How an antibody reads a mixed greasy and acidic face on a MerR-type domain

The surface this binder covers is a patchwork of helix and loop. Leucines give it greasy spots, aspartates and glutamates give it negative charge, and the loops between expose backbone that can take part in hydrogen bonds. A good partner therefore has to offer oil, positive charge and well-placed polar groups at once. The target is a HTH merR-type domain-containing protein from Verrucomicrobiaceae; the binder is an antibody Fv, a heavy-chain and a light-chain variable domain. Every structure and every outcome below is computed, resting on how a structure prediction model scored the interface, and nothing was measured.

Target sequence: MNSELPLYEPDTEATYQLDIVARLTGISSQTILRYQEQGLIRGTDLDDEAVHTLRRIEHLRQTCEANISGLKLILDLMNQVERLKSELRSQH

Starting binder, heavy-chain then light-chain: VH: QVQLQQSGAELARPGASVKLSCKASGYTFTNYIVQWLKQRPGQGLEWIGAIDPDKGKTKFTQKFKDKATLTADKSSTTAYMQLSSLASEDSAVYYCARDNRLALLFDYWGQGTTLTVSS VL: QAVVTQESALTTSPGETVTLTCRSSTGAGINPRSANWVQEKPDHLFTGLIGGTIHRAPGVPARFSGSLIGDKAALIITGAQTEDEAIYFCALLFKDTWVFGGGTKLTVL

The two are predicted to dock like this:
């Protein structure tokens, strides 16, 4: 029973292989793994949210020279802003 | 720095259960799978199973699916393995290891927990 | 039900290139890019070396490399050193489960 769901193979259509994400984002596989190690992307898989975060990271690196700590702060703040915007819309 | 700190040596009687722990630090716990392995002298390494602490999914070899239960506590960043119905063949050193699912890489290992099952 | 086979023992000398191999008894269901190489040194000190068949773990010396040669995964140590004397385990992913080989004892004389 508990062995029916795969652990290492995708259990949904919304996760991607590392090589494919590297091609889609233009970010090397090694850099993606480094971002994961540093906590810049979340989860054991590369889902749509992870790809979105990777694109955001590369945009931020092109527009400002933030270090890893700065990137984490910026990403956290951007997520908080989007959350607050969503709450504001739901009130009106 | 990445560290997997395992619980101390265990002595148990046949038929009992034991719960081993693996405390992770120095990395984002929910980004990696936790592997569990068994090593008996002369038997080499044997894969027991793994848990994805983000999604709660587990997988075991057929041999261990009714022997082992894997859990993870996100708040304490600790993985657990419970072994039930202990027998002498369960005497071994048990390891946890971090697995980067994206790279399929067992990079960091715990120090091991020795379990002795004797009457 | 795959069995992973490794050389039981190999002997080399400092400065020599040595190749350890790892193969499955069956080709079906094996992920060919899954090979893991793990080093065990005395007192159960385990270190991951290679994952995904070719990806060196952070901090692992460049003399360690991995490759896929036909139906075998290989760990290549280019210019072996005396501290490389250890037991080397290979694991392959078979139908969402890991299968370990028996390990290769490498002696560096």
């Amino acid at each position: 029973m508990n062995s029916e769901l795969p652990l290492y193979e995708p259990d949904t259509e919304a996760t991607y292989q590392l090589d494919i994400v590297a091609r889609l984002t233009g970010i090397s596989s090694q850099t993606i793994l480094r971002y994961q190690e540093q906590g810049l992307i979340r989860g054991t898989d590369l889902d749509d949210e992870a790809v979105h975060t990777l694109r955001r990271i590369e945009h931020l690196r092109q527009t400002c020279e933030a270090n890893i700590s700065g990137l984490k702060l910026i990403l956290d703040l951007m997520n908080q802003v989007e959350r607050l915007k969503s709450e504001l819309r739901s009130q009106h | 720095q990445v560290q997997l700190q395992q619980s101390g040596a265990e002595l148990a009687r046949p038929g009992a259960s034991v719960k081993l722990s693996c405390k992770a630090s120095g990395y984002t716990f929910t980004n990696y799978i936790v592997q569990w392995l068994k090593q008996r002298p002369g038997q080499g390494l044997e894969w027991i199973g793994a848990i994805d602490p983000d999604k709660g999914k587990t997988k075991f070899t057929q041999k261990f699916k009714d022997k082992a239960t894997l859990t993870a506590d996100k708040s304490s960043t600790t993985a657990y393995m419970q072994l039930s119905s202990l027998a002498s063949e369960d005497s071994a050193v048990y390891y946890c290891a971090r697995d980067n699912r994206l790279a399929l890489l067992f990079d960091y290992w715990g120090q091991g927990t020795t379990l002795t099952v004797s009457s | 039900q795959a069995v992973v086979t490794q050389e039981s023992a190999l002997t080399t000398s400092p400065g020599e290139t040595v190749t350890l191999t790892c193969r499955s008894s069956t080709g079906a269901g094996i992920n060919p890019r899954s090979a893991n190489w793990v080093q065990e040194k005395p007192d159960h000190l385990f270190t991951g070396l290679i994952g995904g068949t070719i990806h060196r773990a952070p901090g692992v010396p460049a003399r360690f490399s991995g490759s896929l040669i036909g139906d075998k995964a290989a760990l290549i140590i280019t210019g072996a050193q005396t501290e490389d004397e250890a037991i080397y385990f290979c694991a392959l992913l078979f139908k969402d489960t890991w299968v370990f080989g028996g390990g290769t004892k490498l002696t560096v004389l």

Residues are numbered sequentially along each chain, not by an antibody scheme.

In the starting model, heavy-chain CDR-H3 does much of the work. Leu102 sits against target Leu33, Gln36, Asp45 and Leu46, while Arg98 and Arg101 form salt bridges with target Glu37 and Asp45. In CDR-H1, the side chain of Asn31 hydrogen-bonds to the backbone of target Gln36, Ile41 and Gly43. The light-chain contributes mainly through CDR-L3, near target Tyr8. Each step below changed the parent sequence, meaning the best design so far.

The first step put serine in place of heavy-chain Asn31 (CDR-H1), with phenylalanine in place of Asn100 and tryptophan in place of Ala103 (both CDR-H3). Predicted affinity decreased sharply, and the parent sequence stayed as it was. Asn31 had its three backbone hydrogen bonds, Asn100 had one to target Gln36, and Ala103 lay against target Leu33. The model did not settle on a placement for the variant, so its new contacts are unknown. One plausible factor is size, since tryptophan is far bulkier than the alanine it replaced, but the three changes cannot be separated.

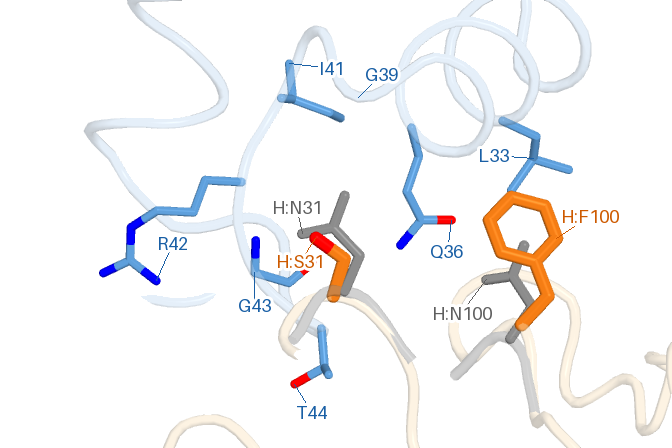
Serine at heavy-chain position 31 and phenylalanine at 100 (orange) over the old side chains (gray), laid onto the earlier pose, with target Leu33, Gln36, Gly39, Ile41, Arg42, Gly43 and Thr44 in blue. In every panel, a dashed line is a polar contact in that particular model; the text follows the consensus of the predictions, so the two can differ.

Next came arginine in place of heavy-chain Asn31 and phenylalanine in place of heavy-chain Leu102, in CDR-H1 and CDR-H3. The pair ranked worse than the parent sequence, which was kept. Asn31 is short and polar, and its side chain reached three stretches of target backbone; arginine is much longer and charged, so it may not fit the same site. Again no reliable placement emerged, and the share owed to phenylalanine is unclear.

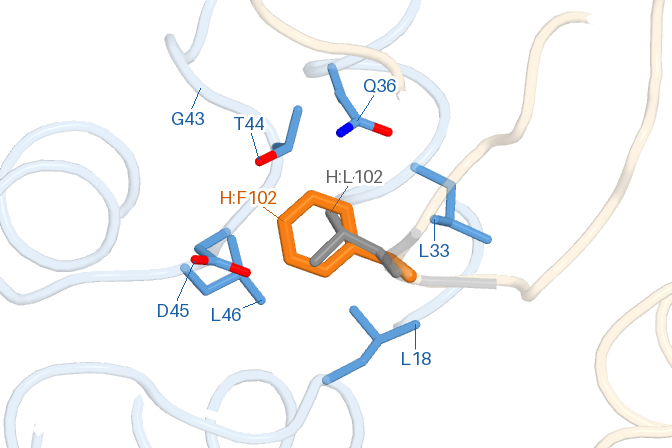
Phenylalanine in place of heavy-chain Leu102, laid onto the earlier pose, with target Leu18, Leu33, Gln36, Gly43, Thr44, Asp45 and Leu46.

The third step combined phenylalanine in place of heavy-chain Tyr32 (CDR-H1), isoleucine in place of heavy-chain Leu104 (CDR-H3) and serine in place of light-chain Asn31 (CDR-L1). This variant outperformed the parent sequence in silico and replaced it. Tyr32 had rested on target Gln36 and hydrogen-bonded to target Glu37; Phe32 gave up that bond but lay against both residues. Ile104 made firmer contact with target Tyr8 than Leu104 had, while light-chain position 31 touched nothing steadily before or after. The added greasy contact may have helped, though no single change can claim the gain.

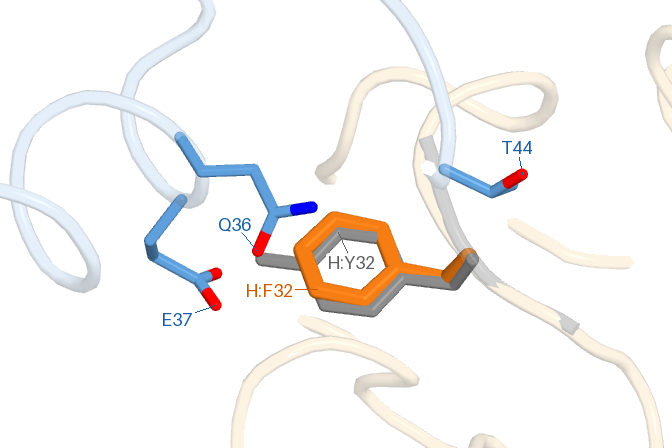
Phenylalanine in place of heavy-chain Tyr32, with target Gln36, Glu37 and Thr44.

Lysine in place of heavy-chain Arg98 (CDR-H3) and tryptophan in place of light-chain Leu93 (CDR-L3) made up the fourth step. The predicted effect was negative, so the parent sequence was retained. Lys98 still formed the salt bridge with target Glu37. Trp93 left target Tyr8, which Leu93 had touched, and lay against target Pro10 instead, where heavy-chain Ile104 also gained contact. The contacts look exchanged rather than lost, and they do not explain the drop.

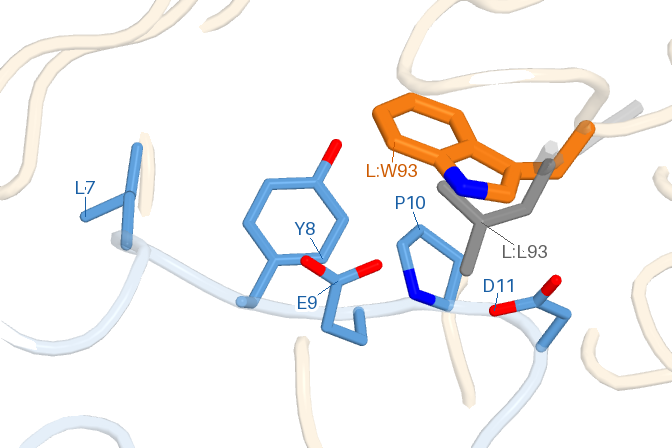
Tryptophan in place of light-chain Leu93, with target Leu7, Tyr8, Glu9, Pro10 and Asp11.

The fifth step changed three CDR-H3 residues of the heavy-chain: alanine in place of Arg101, histidine in place of Leu102 and glycine in place of Phe106. It was expected to be a much weaker binder and was not carried forward. Arg101 had bridged target Asp45, bonded to the backbone of target Leu7 and covered Leu7, Tyr8 and Thr44. Alanine has no charge with which to replace that salt bridge, a likely part of the loss. Leu102 had filled its greasy site, whereas Phe106 had no steady target contact. The variant's own placement was too uncertain to read.

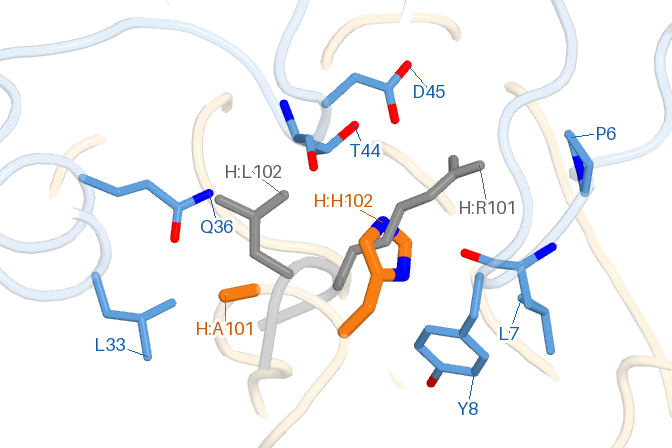
Alanine in place of heavy-chain Arg101 and histidine in place of Leu102, laid onto the earlier pose, with target Pro6, Leu7, Tyr8, Leu33, Gln36, Thr44 and Asp45.

In the sixth step, glycine took the place of heavy-chain Asn31 and leucine the place of heavy-chain Ile104. The variant ranked worse, leaving the parent sequence unchanged. Here the model did offer a placement. Gly31 kept the hydrogen bond made by its own backbone to target Gln36, but the side-chain bonds to the backbone of target Gln36, Ile41 and Gly43 were gone, as glycine has no side chain to make them. Leu104 still lay against target Tyr8, and heavy-chain Ile33 gained contact with target Leu7. The lost polar bonds are the likelier reason for the decline.

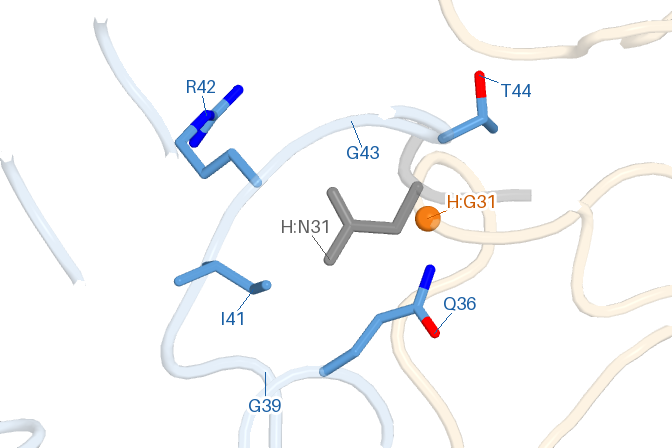
Glycine in place of heavy-chain Asn31, with target Gln36, Gly39, Ile41, Arg42, Gly43 and Thr44.

Phenylalanine in place of heavy-chain Asp99 (CDR-H3) was then paired with lysine in place of light-chain Arg33 (CDR-L1). Predicted affinity increased, and both changes entered the parent sequence. The contacts do not explain why. Asp99 had hydrogen-bonded to target Tyr8, and Phe99 made no steady contact at all; light-chain position 33 was equally detached with either residue.

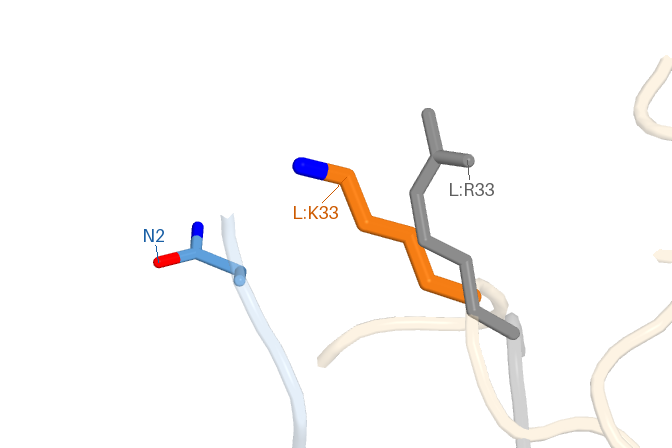
Lysine in place of light-chain Arg33, with target Asn2.

The eighth step brought in histidine for heavy-chain Asn31, glutamine for heavy-chain Leu102 and serine for light-chain Lys33. It ranked far worse than the parent sequence, which stood. Glutamine is polar, and Leu102 had been lodged beside target Leu33 and Leu46, so a poor match with a greasy site is a reasonable inference. Histidine also replaced the Asn31 side chain with its three backbone partners. With no trustworthy placement, the blame cannot be divided.

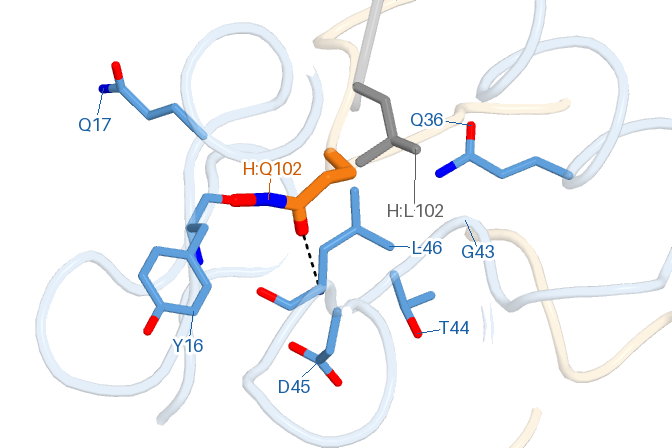
Glutamine in place of heavy-chain Leu102, with target Tyr16, Gln17, Gln36, Gly43, Thr44, Asp45 and Leu46.

Step nine restored tyrosine in place of heavy-chain Phe32, with glutamate in place of heavy-chain Asp52 (CDR-H2) and alanine in place of light-chain Ser34 (CDR-L1). The result underperformed in silico and was set aside. Tyr32 recovered its hydrogen bond to target Glu37, and heavy-chain Lys57 gained a salt bridge with target Asp11. Against that, Glu52 only grazed target Thr44, to which Asp52 had hydrogen-bonded, and the Asn31 side chain lost its bond to the backbone of target Gln36. Glutamate's extra length may suit position 52 poorly.

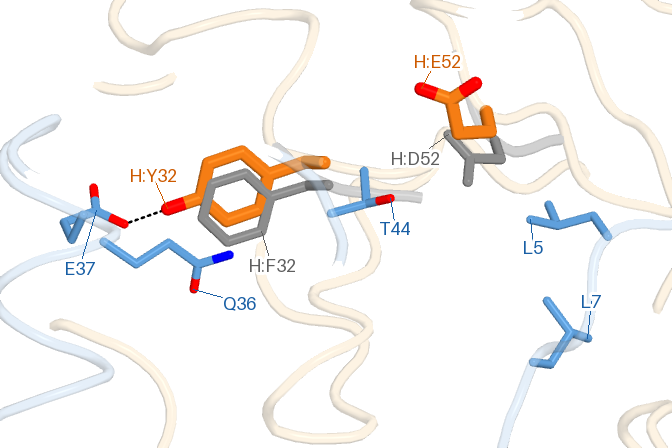
Tyrosine in place of heavy-chain Phe32 and glutamate in place of Asp52, with target Leu5, Leu7, Gln36, Glu37 and Thr44.

Three light-chain changes followed: alanine in place of Pro32 and valine in place of Ala35, both in CDR-L1, and asparagine in place of Asp96 in CDR-L3. Predicted affinity was essentially unchanged, and the parent sequence was kept. Positions 32 and 35 had no steady contact before or after. Asn96, however, bonded to the backbone of target Leu5 and Leu7, where Asp96 had merely brushed target Pro6. Light-chain Lys33 also reached target Gln17 and Asp19, and heavy-chain Lys57 bridged target Asp11. Why these apparent gains brought no advantage is not visible in the contacts.

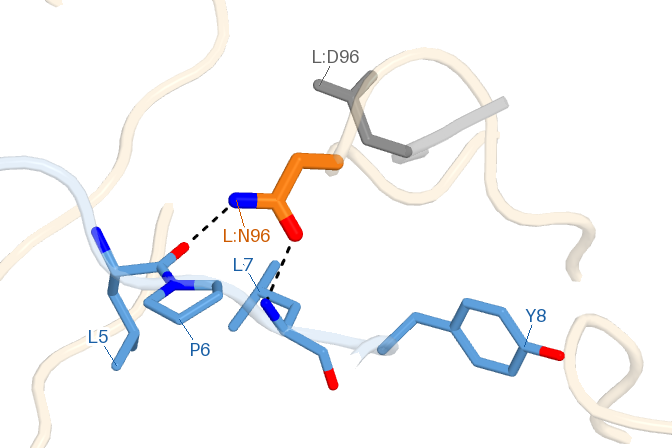
Asparagine in place of light-chain Asp96, with target Leu5, Pro6, Leu7 and Tyr8.

Tryptophan in place of heavy-chain Tyr27 (CDR-H1) and phenylalanine in place of heavy-chain Leu102 were tried together in the eleventh step. The variant came out level with the parent sequence and was not adopted. Phe102 spread over more of the target, adding Ile32, Ile41 and Thr44 to the leucine's contacts. Yet the binder shifted: Asn31 lost its hydrogen bonds to target Gln36, and Phe32 lost contact with target Glu37. Greasy contact gained and polar contact lost may roughly have cancelled.

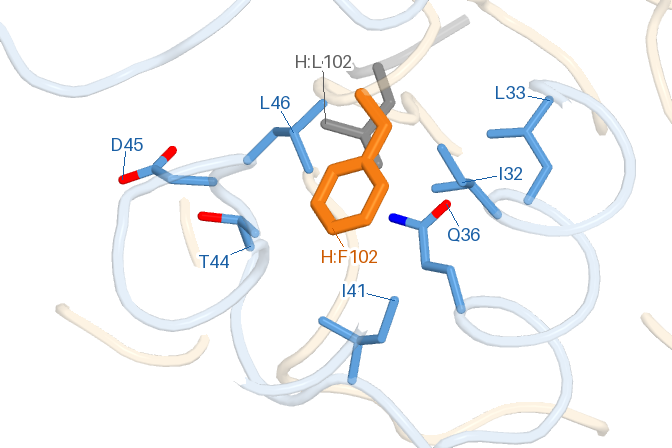
Phenylalanine in place of heavy-chain Leu102, with target Ile32, Leu33, Gln36, Ile41, Thr44, Asp45 and Leu46.

The twelfth step set valine in place of heavy-chain Ile33 (CDR-H1) and arginine in place of heavy-chain Lys55 (CDR-H2). It was predicted to bind about as well as the parent sequence, which remained in place. The smaller Val33 kept target Thr44 but lost Leu7. Lys55 had bridged target Asp11 and Asp45; Arg55 bridged Glu13 and Asp47 instead. One positive side chain had swapped one acidic pair for another, which is in keeping with a level result.

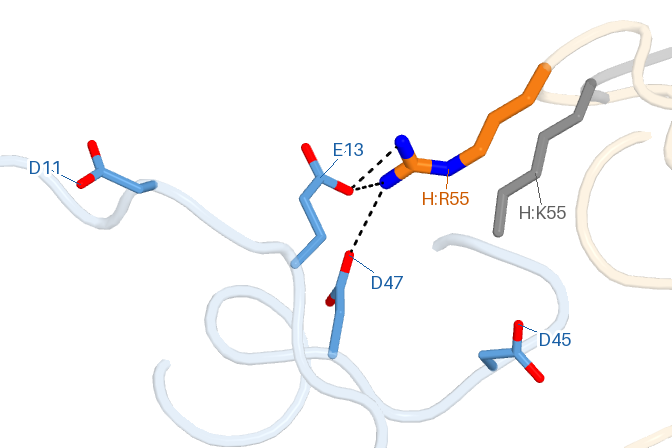
Arginine in place of heavy-chain Lys55, with target Asp11, Glu13, Asp45 and Asp47.

Next, glutamine replaced heavy-chain Asn31, asparagine replaced heavy-chain Phe32 and phenylalanine replaced heavy-chain Asp52. Predicted affinity dropped steeply, and the parent sequence was left alone. All three sites had been in use: Asn31 on the loop backbone, Phe32 against target Gln36 and Glu37, and Asp52 on target Thr44. Asparagine is small and polar and cannot supply the aromatic surface of Phe32, one probable cost among several. The variant's placement was not dependable.

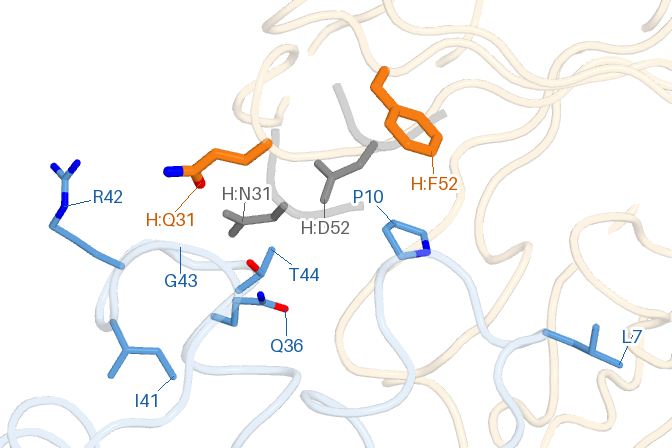
Glutamine in place of heavy-chain Asn31 and phenylalanine in place of Asp52, with target Leu7, Pro10, Gln36, Ile41, Arg42, Gly43 and Thr44.

Asparagine in place of heavy-chain Asp52 and tyrosine in place of heavy-chain Lys55, both in CDR-H2, came next. The predicted effect was neutral, and neither change was taken up. Asn52 kept the hydrogen bond to target Thr44 and lay closer against it, consistent with its being nearly the same size as aspartate. Tyr55 gave up both salt bridges and just skimmed target Asp45, so that charge pairing may matter less than it appears.

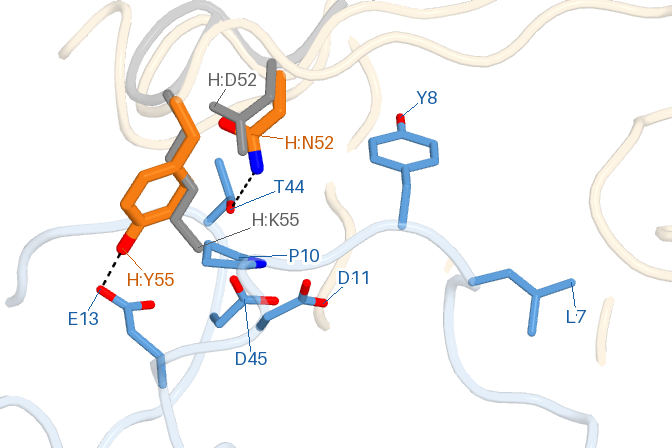
Asparagine in place of heavy-chain Asp52 and tyrosine in place of Lys55, with target Leu7, Tyr8, Pro10, Asp11, Glu13, Thr44 and Asp45.

In step fifteen, isoleucine went in place of heavy-chain Thr28 (CDR-H1) and glycine in place of light-chain Ser34 (CDR-L1). This was expected to be a stronger binder, and it became the parent sequence. Thr28 had scarcely met target Gly39, whereas the larger, greasier Ile28 settled against it, which may have helped. Gly34 lost a marginal contact with target Glu4, while neighboring light-chain Lys33 formed a salt bridge with target Asp19. The two changes were not tested apart.

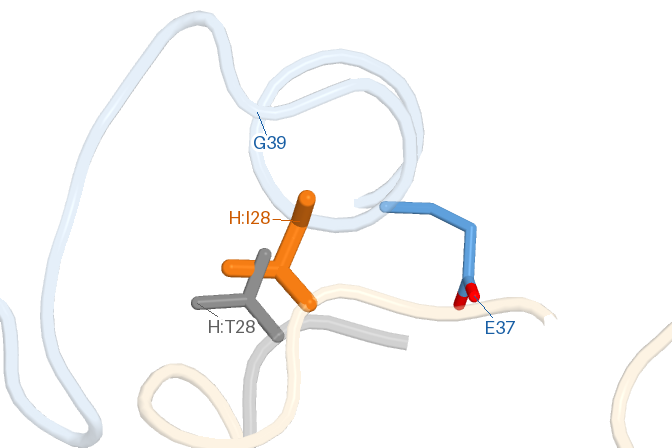
Isoleucine in place of heavy-chain Thr28, with target Glu37 and Gly39.

Leucine in place of heavy-chain Phe32 and threonine in place of heavy-chain Ile104 formed the sixteenth step. The variant ranked worse, so the parent sequence held. Leu32 had only faint contact with target Gln36 and Thr44, and Thr104 lost the hold on target Leu7 that Ile104 had. Heavy-chain Arg101 also came away from target Tyr8. Leucine is greasy but not aromatic, which suggests that position 32 benefits from a ring as well as from oil.

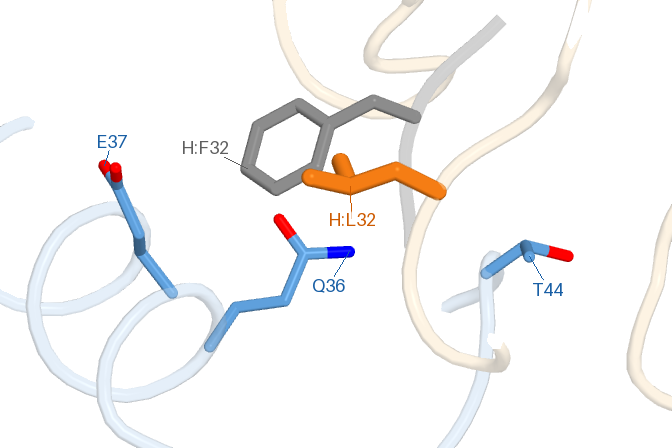
Leucine in place of heavy-chain Phe32, with target Gln36, Glu37 and Thr44.

The seventeenth step placed proline in place of heavy-chain Arg98 and isoleucine in place of heavy-chain Leu102, both in CDR-H3. It was predicted to be a far weaker binder and was discarded. Ile102 kept all of the leucine's contacts and added target Leu18 and Thr44. Pro98, which carries no charge, lost the salt bridge with target Glu37, the more likely source of trouble. The binder also shifted, and Asp52 and Ile33 both lost target Thr44.

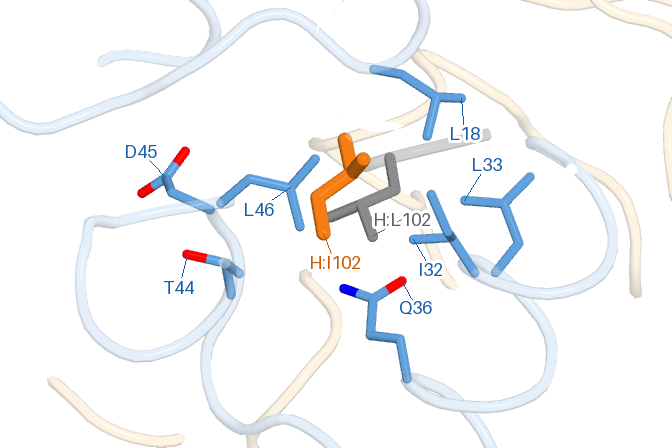
Isoleucine in place of heavy-chain Leu102, with target Leu18, Ile32, Leu33, Gln36, Thr44, Asp45 and Leu46.

Step eighteen introduced lysine in place of light-chain Leu93 and phenylalanine in place of light-chain Lys95, both in CDR-L3. It ranked about even with the parent sequence, which was not replaced. Leu93 had made only slight contact with target Glu4 and Lys95 none; neither new residue engaged the target. With little contact at either site, there was little to lose there. Light-chain Lys33 did lose its bridge to target Asp19, and Arg101 its contact with target Tyr8, without a clear penalty.

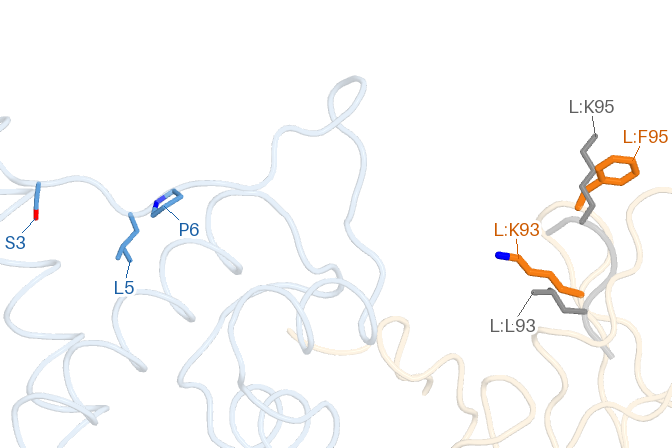
Lysine in place of light-chain Leu93 and phenylalanine in place of Lys95, with target Ser3, Leu5 and Pro6.

The overall best is therefore the design from step fifteen. It carries Ile28, Phe32, Phe99 and Ile104 in the heavy-chain and Ser31, Lys33 and Gly34 in the light-chain, and it is predicted to bind far better than the starting design. Confidence in its modelled interface is moderate.

Final binder, heavy-chain then light-chain: VH: QVQLQQSGAELARPGASVKLSCKASGYIFTNFIVQWLKQRPGQGLEWIGAIDPDKGKTKFTQKFKDKATLTADKSSTTAYMQLSSLASEDSAVYYCARFNRLAILFDYWGQGTTLTVSS VL: QAVVTQESALTTSPGETVTLTCRSSTGAGISPKGANWVQEKPDHLFTGLIGGTIHRAPGVPARFSGSLIGDKAALIITGAQTEDEAIYFCALLFKDTWVFGGGTKLTVL

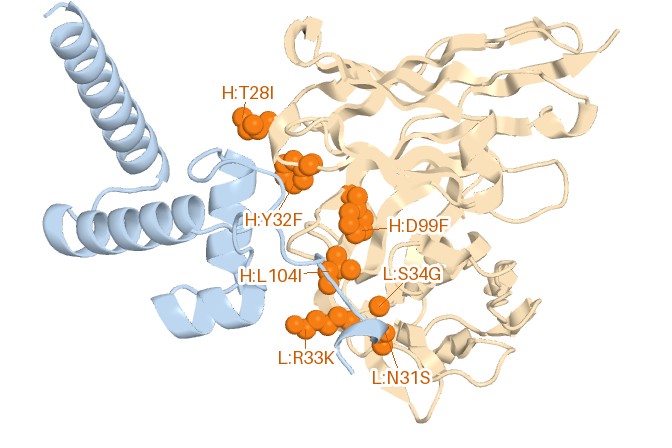
The whole final complex, with the target in pale blue, the binder in pale orange and the side chains that differ from the start as orange spheres.

What the predictions favor for this target is a heavy-chain that does most of the gripping. Asparagine at position 31 is the most consistent signal: serine, arginine, glycine, histidine and glutamine all came with losses, though always beside other changes. A short side chain that can hydrogen-bond to the loop backbone seems to be needed there. Position 32 favors an aromatic ring, with phenylalanine preferred over tyrosine in the combinations tried, and leucine or asparagine best avoided.

In CDR-H3, position 102 wants a greasy side chain against target Leu33 and Leu46. Leucine is the safest choice, phenylalanine may be tolerated, and polar replacements look risky. Positive charge belongs at 98 and 101, facing target Glu37 and Asp45; arginine is the choice to keep at both, since removing either charge accompanied a large loss. Isoleucine suits position 104, and perhaps 28. At position 52, aspartate or asparagine can hold target Thr44, while longer glutamate and bulky phenylalanine fared poorly in company.

Some places are more forgiving. Position 55 accepted lysine, arginine or tyrosine without clear change, and much of light-chain CDR-L3 seems free to vary, although tryptophan at 93 was part of a losing pair. Light-chain Lys33 may help by reaching target Asp19, but that contact came and went, and the benefit of Phe99 remains unexplained.